# Designing a minibinder for a bacterial DUF2958 protein

The target is a bacterial protein containing a DUF2958 domain, and the binder is a helical miniprotein of 77 residues.

Target sequence: MQLITEEVLKILLANGLKSACDPDHDPYPVIKLFTPDANATWLISEAHPGEPDILFGLCDLGLGFPELGSVRLSEIEAIRGAIGLPVERDIHFKAERPISEYARLALVTRSITV

Starting binder: NPGMSVREQIYELQRLKSLLYSGDEAAAREAYARIRAMAESPDPLVSKGALYAQILYLESRGEGPEEIVRLYERLLQ

Co-folded model of the target and the binder:
């Protein structure tokens, strides 16, 4: 099963295209990814329109400082945690606020708490 | 740049962070100076990211333990 389906990728690309045209665009995260056997979590809101392997979102590596930024889908797909499990999609995740608001909340809590 | 949105500043910060580890010492030195200036941003998404980037870089080089403490004090305020 693909970590990011074509349906999800279309939404991520639409967000990325709008962000390229509007620097104040602040979409809701579309998906949450996590390491079941490590401490990483990602909220992903966009894919780069010119290179869809490049995603944008909030990255929490479990080190106490979640950050907004770009990350490669191919790098996420290659991650294996402590007992060799791949990254998983949280199918129950429902975004309730724009990505920047999650980032600001995470500055206070030092983690992605959703 | 006073015309840059917070989002554009986040992208710029990530570009500068990549330069720190590029292997080009002149580029890394200039990137570090720019990141240090970005730590003065009024927006904590930018300023705290810039503080953390400085900390991680200095730690990776084994340099500036007193500066690392000062940077952590600012980051945790």
């Amino acid at each position: 099963m693909q970590l990011i389906t074509e349906e999800v990728l279309k939404i991520l690309l639409a967000n990325g295209l709008k962000s390229a045209c509007d620097p104040d665009h602040d979409p809701y995260p579309v998906i949450k990814l996590f390491t079941p056997d490590a401490n990483a979590t990602w909220l992903i809101s966009e894919a780069h329109p010119g290179e869809p392997d490049i995603l944008f979102g909030l990255c929490d590596l479990g080190l106490g400082f979640p950050e907004l930024g770009s990350v490669r889908l191919s790098e996420i797909e290659a991650i294996r945690g402590a007992i060799g499990l791949p990254v998983e999609r949280d199918i129950h995740f429902k975004a309730e606020r724009p990505i920047s608001e999650y980032a600001r909340l995470a500055l206070v809590t030092r983690s992605i708490t959703v | 740049n006073p015309g840059m949105s917070v989002r554009e500043q986040i992208y710029e910060l990530q570009r500068l962070k990549s330069l720190l580890y590029s292997g080009d010492e002149a580029a890394a030195r200039e990137a570090y100076a720019r990141i240090r200036a970005m730590a003065e941003s009024p927006d904590p998404l930018v300023s705290k990211g810039a503080l953390y980037a400085q900390i991680l870089y200095l730690e990776s080089r084994g340099e500036g333990p007193e500066e690392i403490v000062r940077l952590y004090e600012r980051l945790l305020q």

The target's site spans strands (E46, F56, E67 to S70), helical patches (S19 and several residues from I99 to L107) and loops (P23 to P27, L63, F65, R110). The binder's first helix lies against the strands, while its third and fourth helices meet target F65.

All structures and binding effects here are computational predictions, with no experimental measurement behind them. Each candidate mutates the running best, initially the starting binder, and is compared with it.

## 1. Position 8

Problem: Does E to A at position 8 improve predicted binding?

Solution: No, it is neither better nor worse. In this design, neither side chain at this first-helix position keeps a steady target contact. Elsewhere, binder I10 picks up target F56, and binder Q14 loses a hydrogen bond to target S70. The starting binder stays.

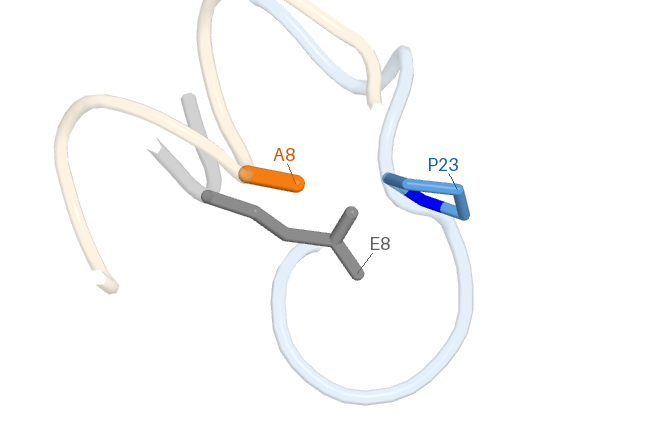
E to A at position 8 near target P23, with the old side chain gray, the new one orange and target residues blue. Throughout, dashed lines are the polar contacts of just the one model drawn; the description keeps to bonds found in a majority of the models.

## 2. Position 7

Problem: Is R to M at position 7 likely to harm binding?

Solution: No, it is predicted to help. Arginine in the first helix forms a salt bridge with target E46 and rests on F56. Methionine gives up the bridge, keeps F56 and adds packing against D26. Binder S5 and Y11 also gain hydrogen bonds to target D24 and S19. A flexible nonpolar chain may let this end of the helix settle better. This becomes the running best.

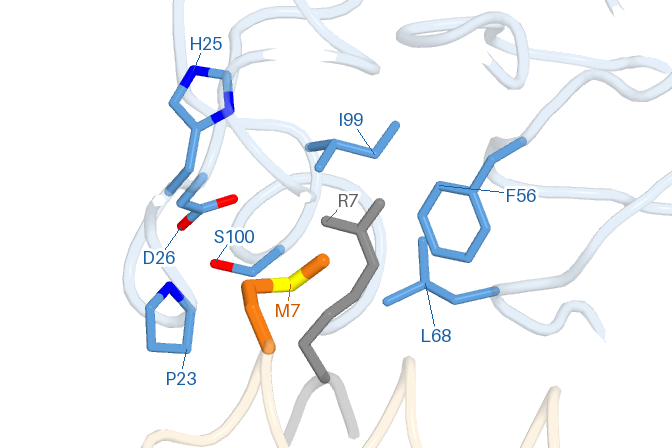
R to M at position 7, with target D26, F56 and neighbors.

## 3. Position 43

Problem: Is I in place of D at position 43 expected to be enhancing, neutral or detrimental for affinity?

Solution: Strongly detrimental, by prediction. The aspartate sits in a binder loop and pairs with target R104. Isoleucine has no charge to offer, and the candidate has no reliable binding pose, suggesting that this salt bridge is an anchor.

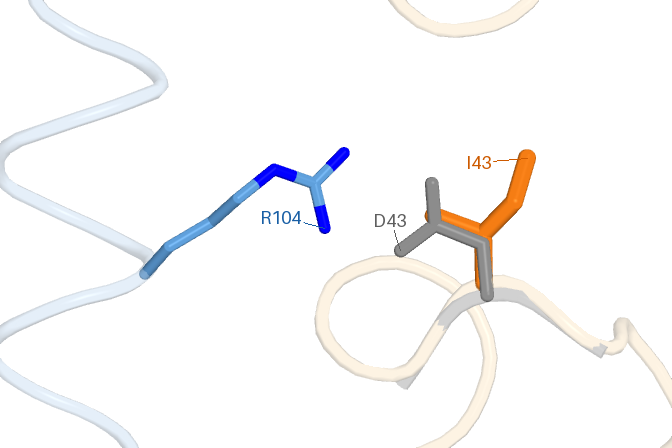
D to I at position 43, beside target R104.

## 4. Position 11

Problem: Does Y to F at position 11 give a better predicted binder?

Solution: No, the two are about level. This first-helix tyrosine hydrogen-bonds to target S19 and E46 and packs against F56. Phenylalanine lacks the hydroxyl and keeps only the F56 contact, so those hydrogen bonds appear dispensable while the ring remains. Tyrosine stays.

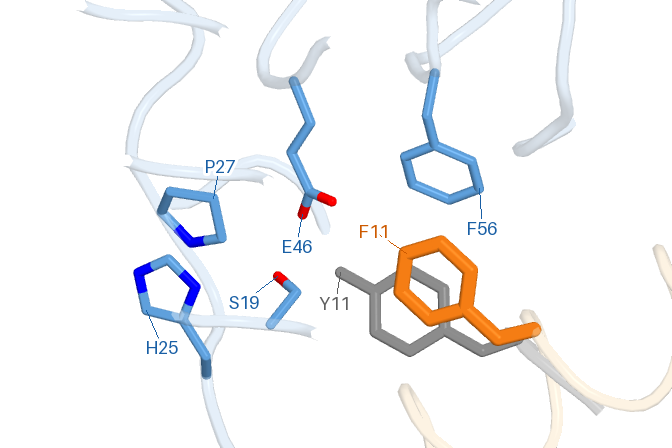
Y to F at position 11, with target S19, E46 and F56.

## 5. Positions 45 and 72

Problem: Are L to P at position 45 and Y to F at position 72 likely to hurt binding together?

Solution: Yes, the predicted harm is large. Binder L45, in the third helix, nestles against target A103, R104 and L107, while Y72, in the fourth, touches target F65. The candidate cannot be placed with confidence. Proline could shrink the contact and disturb the helix, but the pair leaves the blame unassigned.

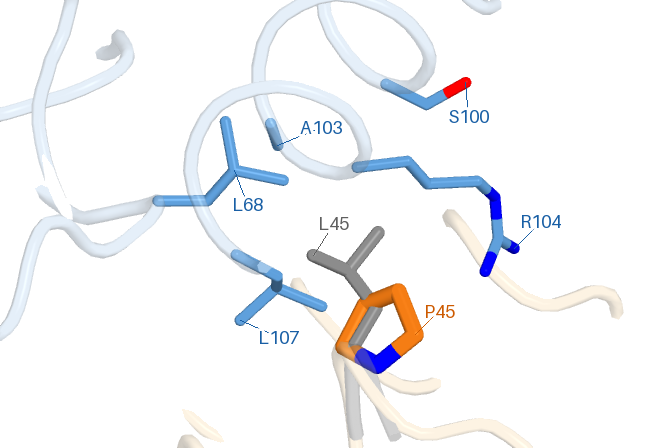
L to P at position 45, with target A103, R104 and L107.

## 6. Position 76

Problem: How does L to F at position 76 affect predicted affinity: enhancing, neutral or detrimental?

Solution: Neutral. Leucine in the fourth helix already touches target F65. Phenylalanine keeps that contact and reaches R110 too, but the extra surface brings no clear benefit. Leucine stays.

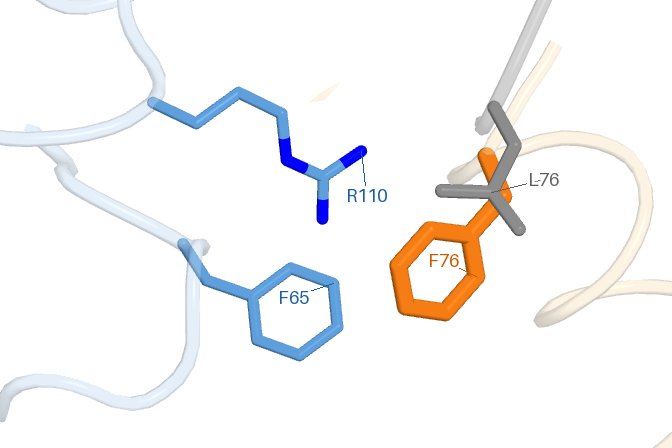
L to F at position 76, with target F65 and R110.

## 7. Position 17

Problem: Is K to E at position 17 an improvement in modelled binding?

Solution: No, it is a large regression. The first-helix lysine forms a salt bridge with target E67. Glutamate would put two negative charges face to face, which plausibly explains why no dependable pose emerges.

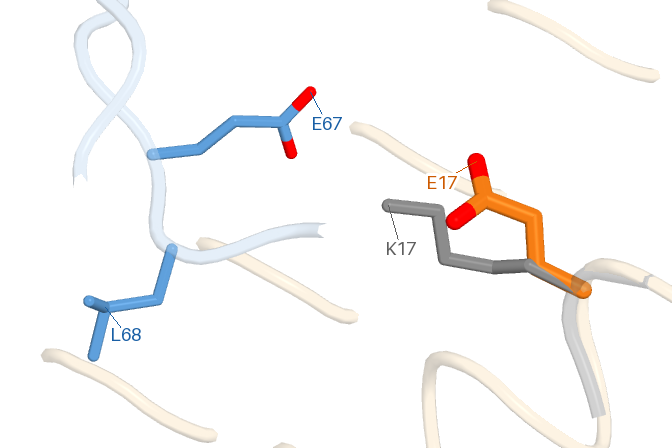
K to E at position 17, with target E67 and L68.

## 8. Positions 10 and 45

Problem: Is binding likely to suffer from I to M at position 10 plus L to Q at position 45?

Solution: Yes, it is predicted to suffer badly. Binder I10 rests on target F56 and L68, and binder L45 on the helix carrying target A103 and L107. With both replaced, the pose is uncertain. Polar glutamine may suit that greasy patch poorly, though methionine could also contribute.

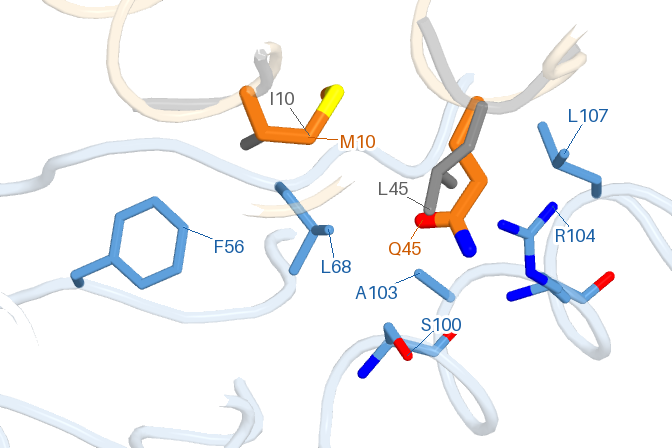
I to M at position 10 and L to Q at position 45, with target F56, L68, A103, R104 and L107.

## 9. Position 45

Problem: Would L to T at position 45 be predicted as enhancing, neutral or detrimental?

Solution: Heavily detrimental. This mutation alone leaves the binder without a trustworthy pose. Threonine is shorter and more polar than leucine, and probably cannot cover target A103, R104 and L107.

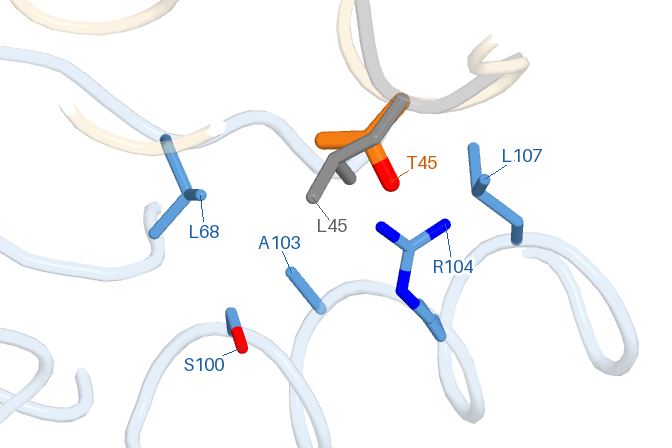
L to T at position 45, facing target A103, R104 and L107.

## 10. Positions 8 and 11

Problem: Do E to I at position 8 and Y to L at position 11 improve predicted binding?

Solution: No, it falls sharply. Isoleucine still touches target P23 and removes a like-charge pairing with D24, but the backbone hydrogen bond to P23 disappears. Leucine loses tyrosine's bonds to target S19 and E46 and only grazes F56. Binder M7 also loses target D26. Since phenylalanine is tolerated at 11, lost ring packing is a reasonable suspect, although neither mutation is tested alone.

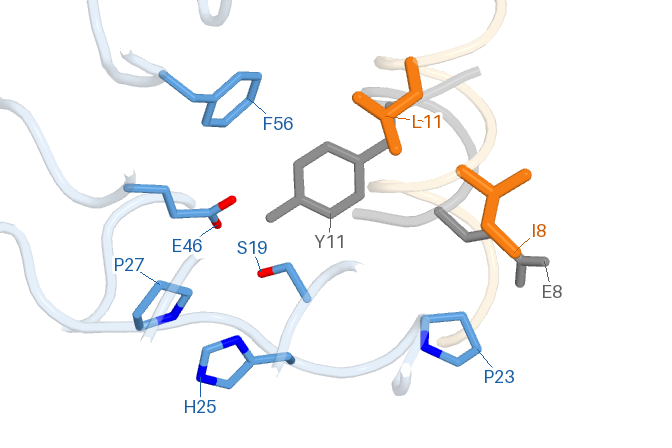
E to I at position 8 and Y to L at position 11, with target S19, P23, E46 and F56.

## 11. Position 45

Problem: Is L to W at position 45 likely to be harmful?

Solution: Yes, severely so in the prediction, which finds no convincing pose. Tryptophan is hydrophobic but may be too bulky to take leucine's place against target A103, R104 and L107. Taken with threonine, it suggests that size and shape matter here.

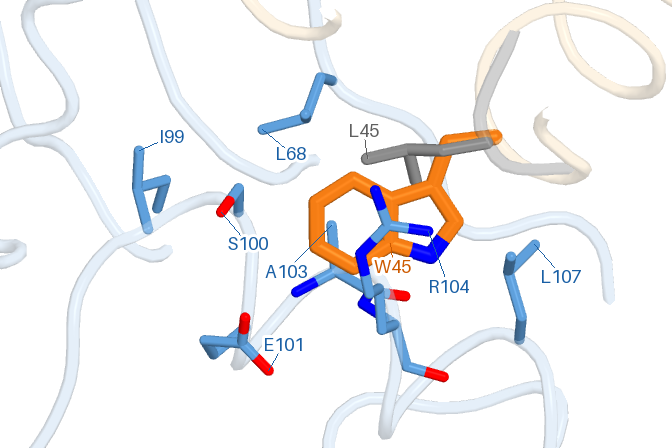
L to W at position 45, with target A103, R104, L107 and neighbors.

## 12. Position 43

Problem: Where does D to W at position 43 fall for computed affinity: enhancing, neutral or detrimental?

Solution: Detrimental, by a wide margin. An aromatic ring can stack on arginine, yet this candidate has no secure pose. Like isoleucine, tryptophan removes the salt bridge to target R104, the likely common cause.

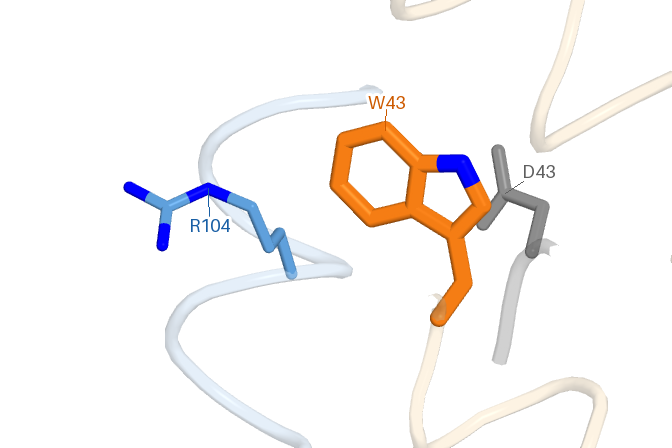
D to W at position 43, beside target R104.

## 13. Positions 5 and 10

Problem: Do S to N at position 5 and I to Y at position 10 make a better predicted binder?

Solution: No, a much worse one. Binder S5, in the opening loop, hydrogen-bonds to target D24 and the P23 backbone, while I10 lies on target F56 and L68. Both replacements are larger, and the pose becomes unreliable. Crowding at either position could be responsible.

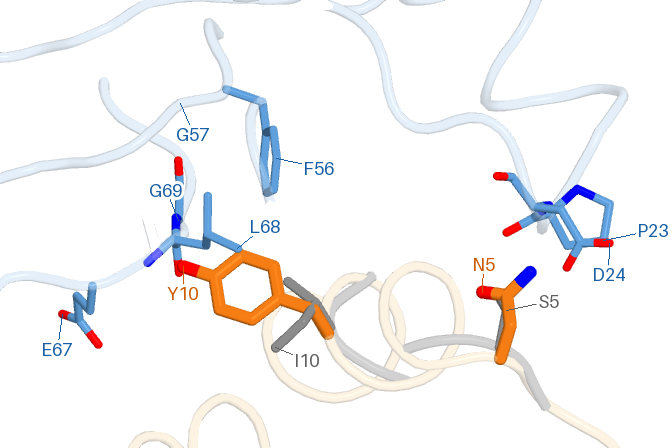
S to N at position 5 and I to Y at position 10, with target P23, D24, F56 and L68.

## 14. Position 14

Problem: Is Q to D at position 14 likely to weaken binding?

Solution: No, it is predicted to strengthen it. Glutamine in the first helix hydrogen-bonds to the backbone of target L68. Aspartate keeps the packing on F56 and G69 but bonds instead to S70, through both its backbone and side chain. Binder K17 picks up the L68 backbone, and binder K48 regains target L107. The shorter side chain seems to fit this strand better. This becomes the running best.

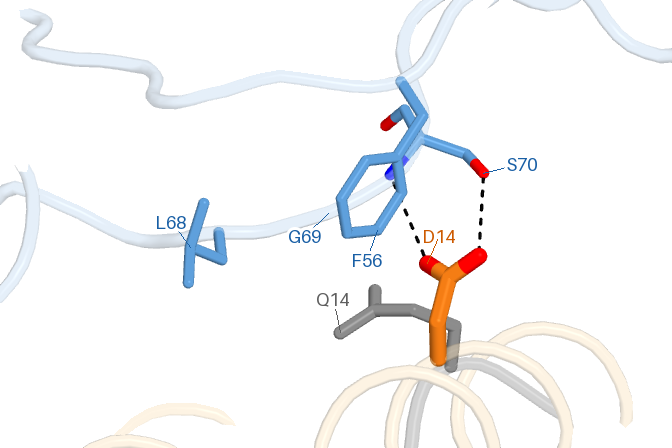
Q to D at position 14, with target F56, L68, G69 and S70.

## 15. Positions 11 and 54

Problem: Taken together, are Y to R at position 11 and Q to M at position 54 enhancing, neutral or detrimental in the prediction?

Solution: Enhancing. Arginine gives up tyrosine's packing on target F56, but keeps a hydrogen bond to S19, forms a salt bridge with E46 and bonds to the backbones of P23 and H25. Position 54, in the third helix, has no steady target contact before or after. Arginine's polar network is the likelier explanation, though its effect is not isolated. Both mutations enter the running best.

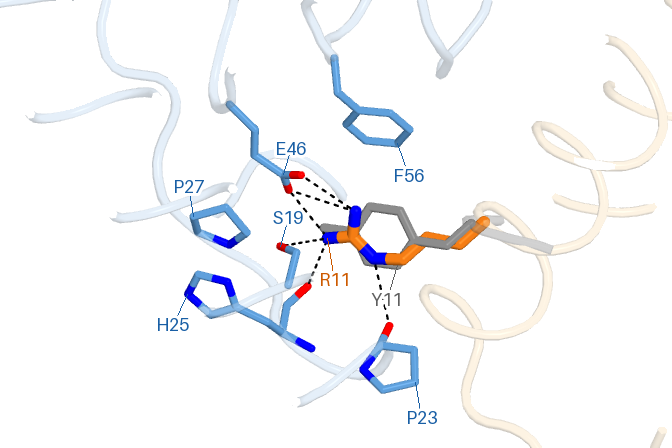
Y to R at position 11, with target S19, P23, H25 and E46.

## 16. Position 14

Problem: Does D to N at position 14 improve modelled binding?

Solution: No, it is about unchanged. Asparagine preserves the packing on target G69 and the hydrogen bonds to S70. Length and hydrogen bonding therefore seem to matter more than charge. Aspartate stays.

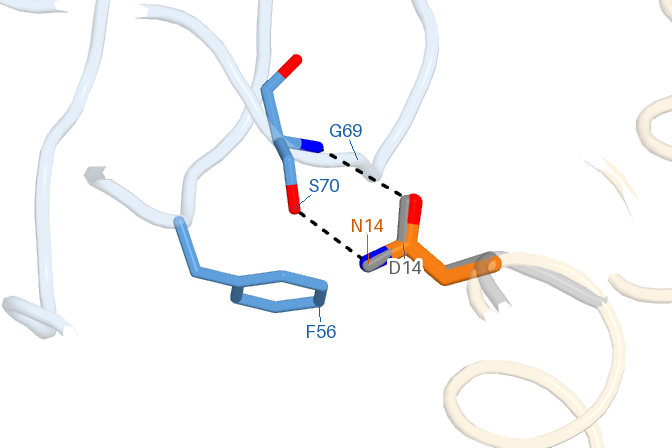
D to N at position 14, with target F56, G69 and S70.

## 17. Position 52

Problem: Is Y to L at position 52 likely to damage binding?

Solution: No, it is predicted to be neutral. Tyrosine in the third helix leans on target F65. Leucine does too and also touches E67, so a ring appears optional. Tyrosine stays.

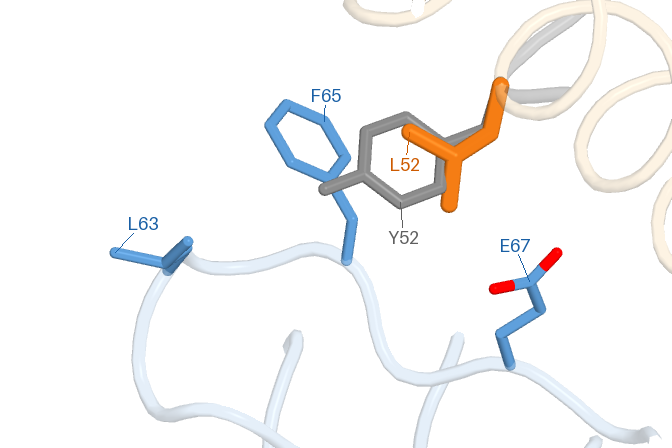
Y to L at position 52, with target L63, F65 and E67.

## What this target wants

The best design carries R to M at position 7, Y to R at position 11, Q to D at position 14 and Q to M at position 54. Its predicted binding is far better than the starting binder's, and its interface is modelled with confidence.

Final binder: NPGMSVMEQIRELDRLKSLLYSGDEAAAREAYARIRAMAESPDPLVSKGALYAMILYLESRGEGPEEIVRLYERLLQ

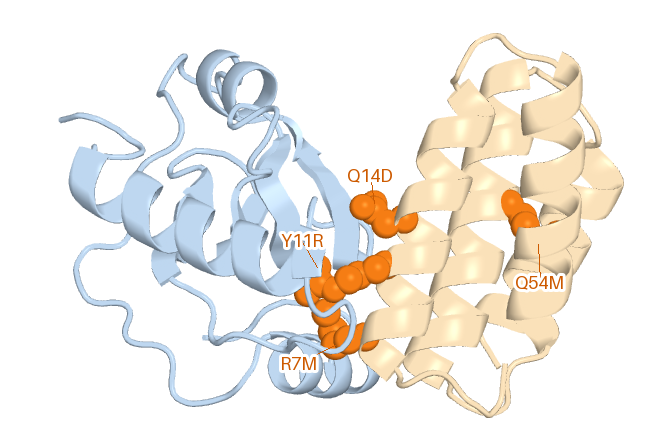
The final complex, with the target pale blue, the binder pale orange and side chains that differ from the start as orange spheres.

Along the binder's first helix, the predictions favor methionine at 7 against target F56 and D26, and a short hydrogen-bonding residue, D or N, at 14 beside target S70. They also favor arginine at 11, reaching target E46 and the nearby loop, though it is only tested alongside methionine at 54. Binder S5 and I10 are safest retained, on evidence from paired mutations only.

Three other binder residues appear to anchor the interface: positive K17 opposite target E67, negative D43 opposite target R104, and medium-sized, nonpolar L45 against target A103 and L107. Around target F65, binder positions 52 and 76 accept either leucine or an aromatic ring.

The predictions argue against reversing the charge at 17, putting a hydrophobic residue at 43, making 45 much bulkier or smaller and more polar, and combining isoleucine at 8 with leucine at 11.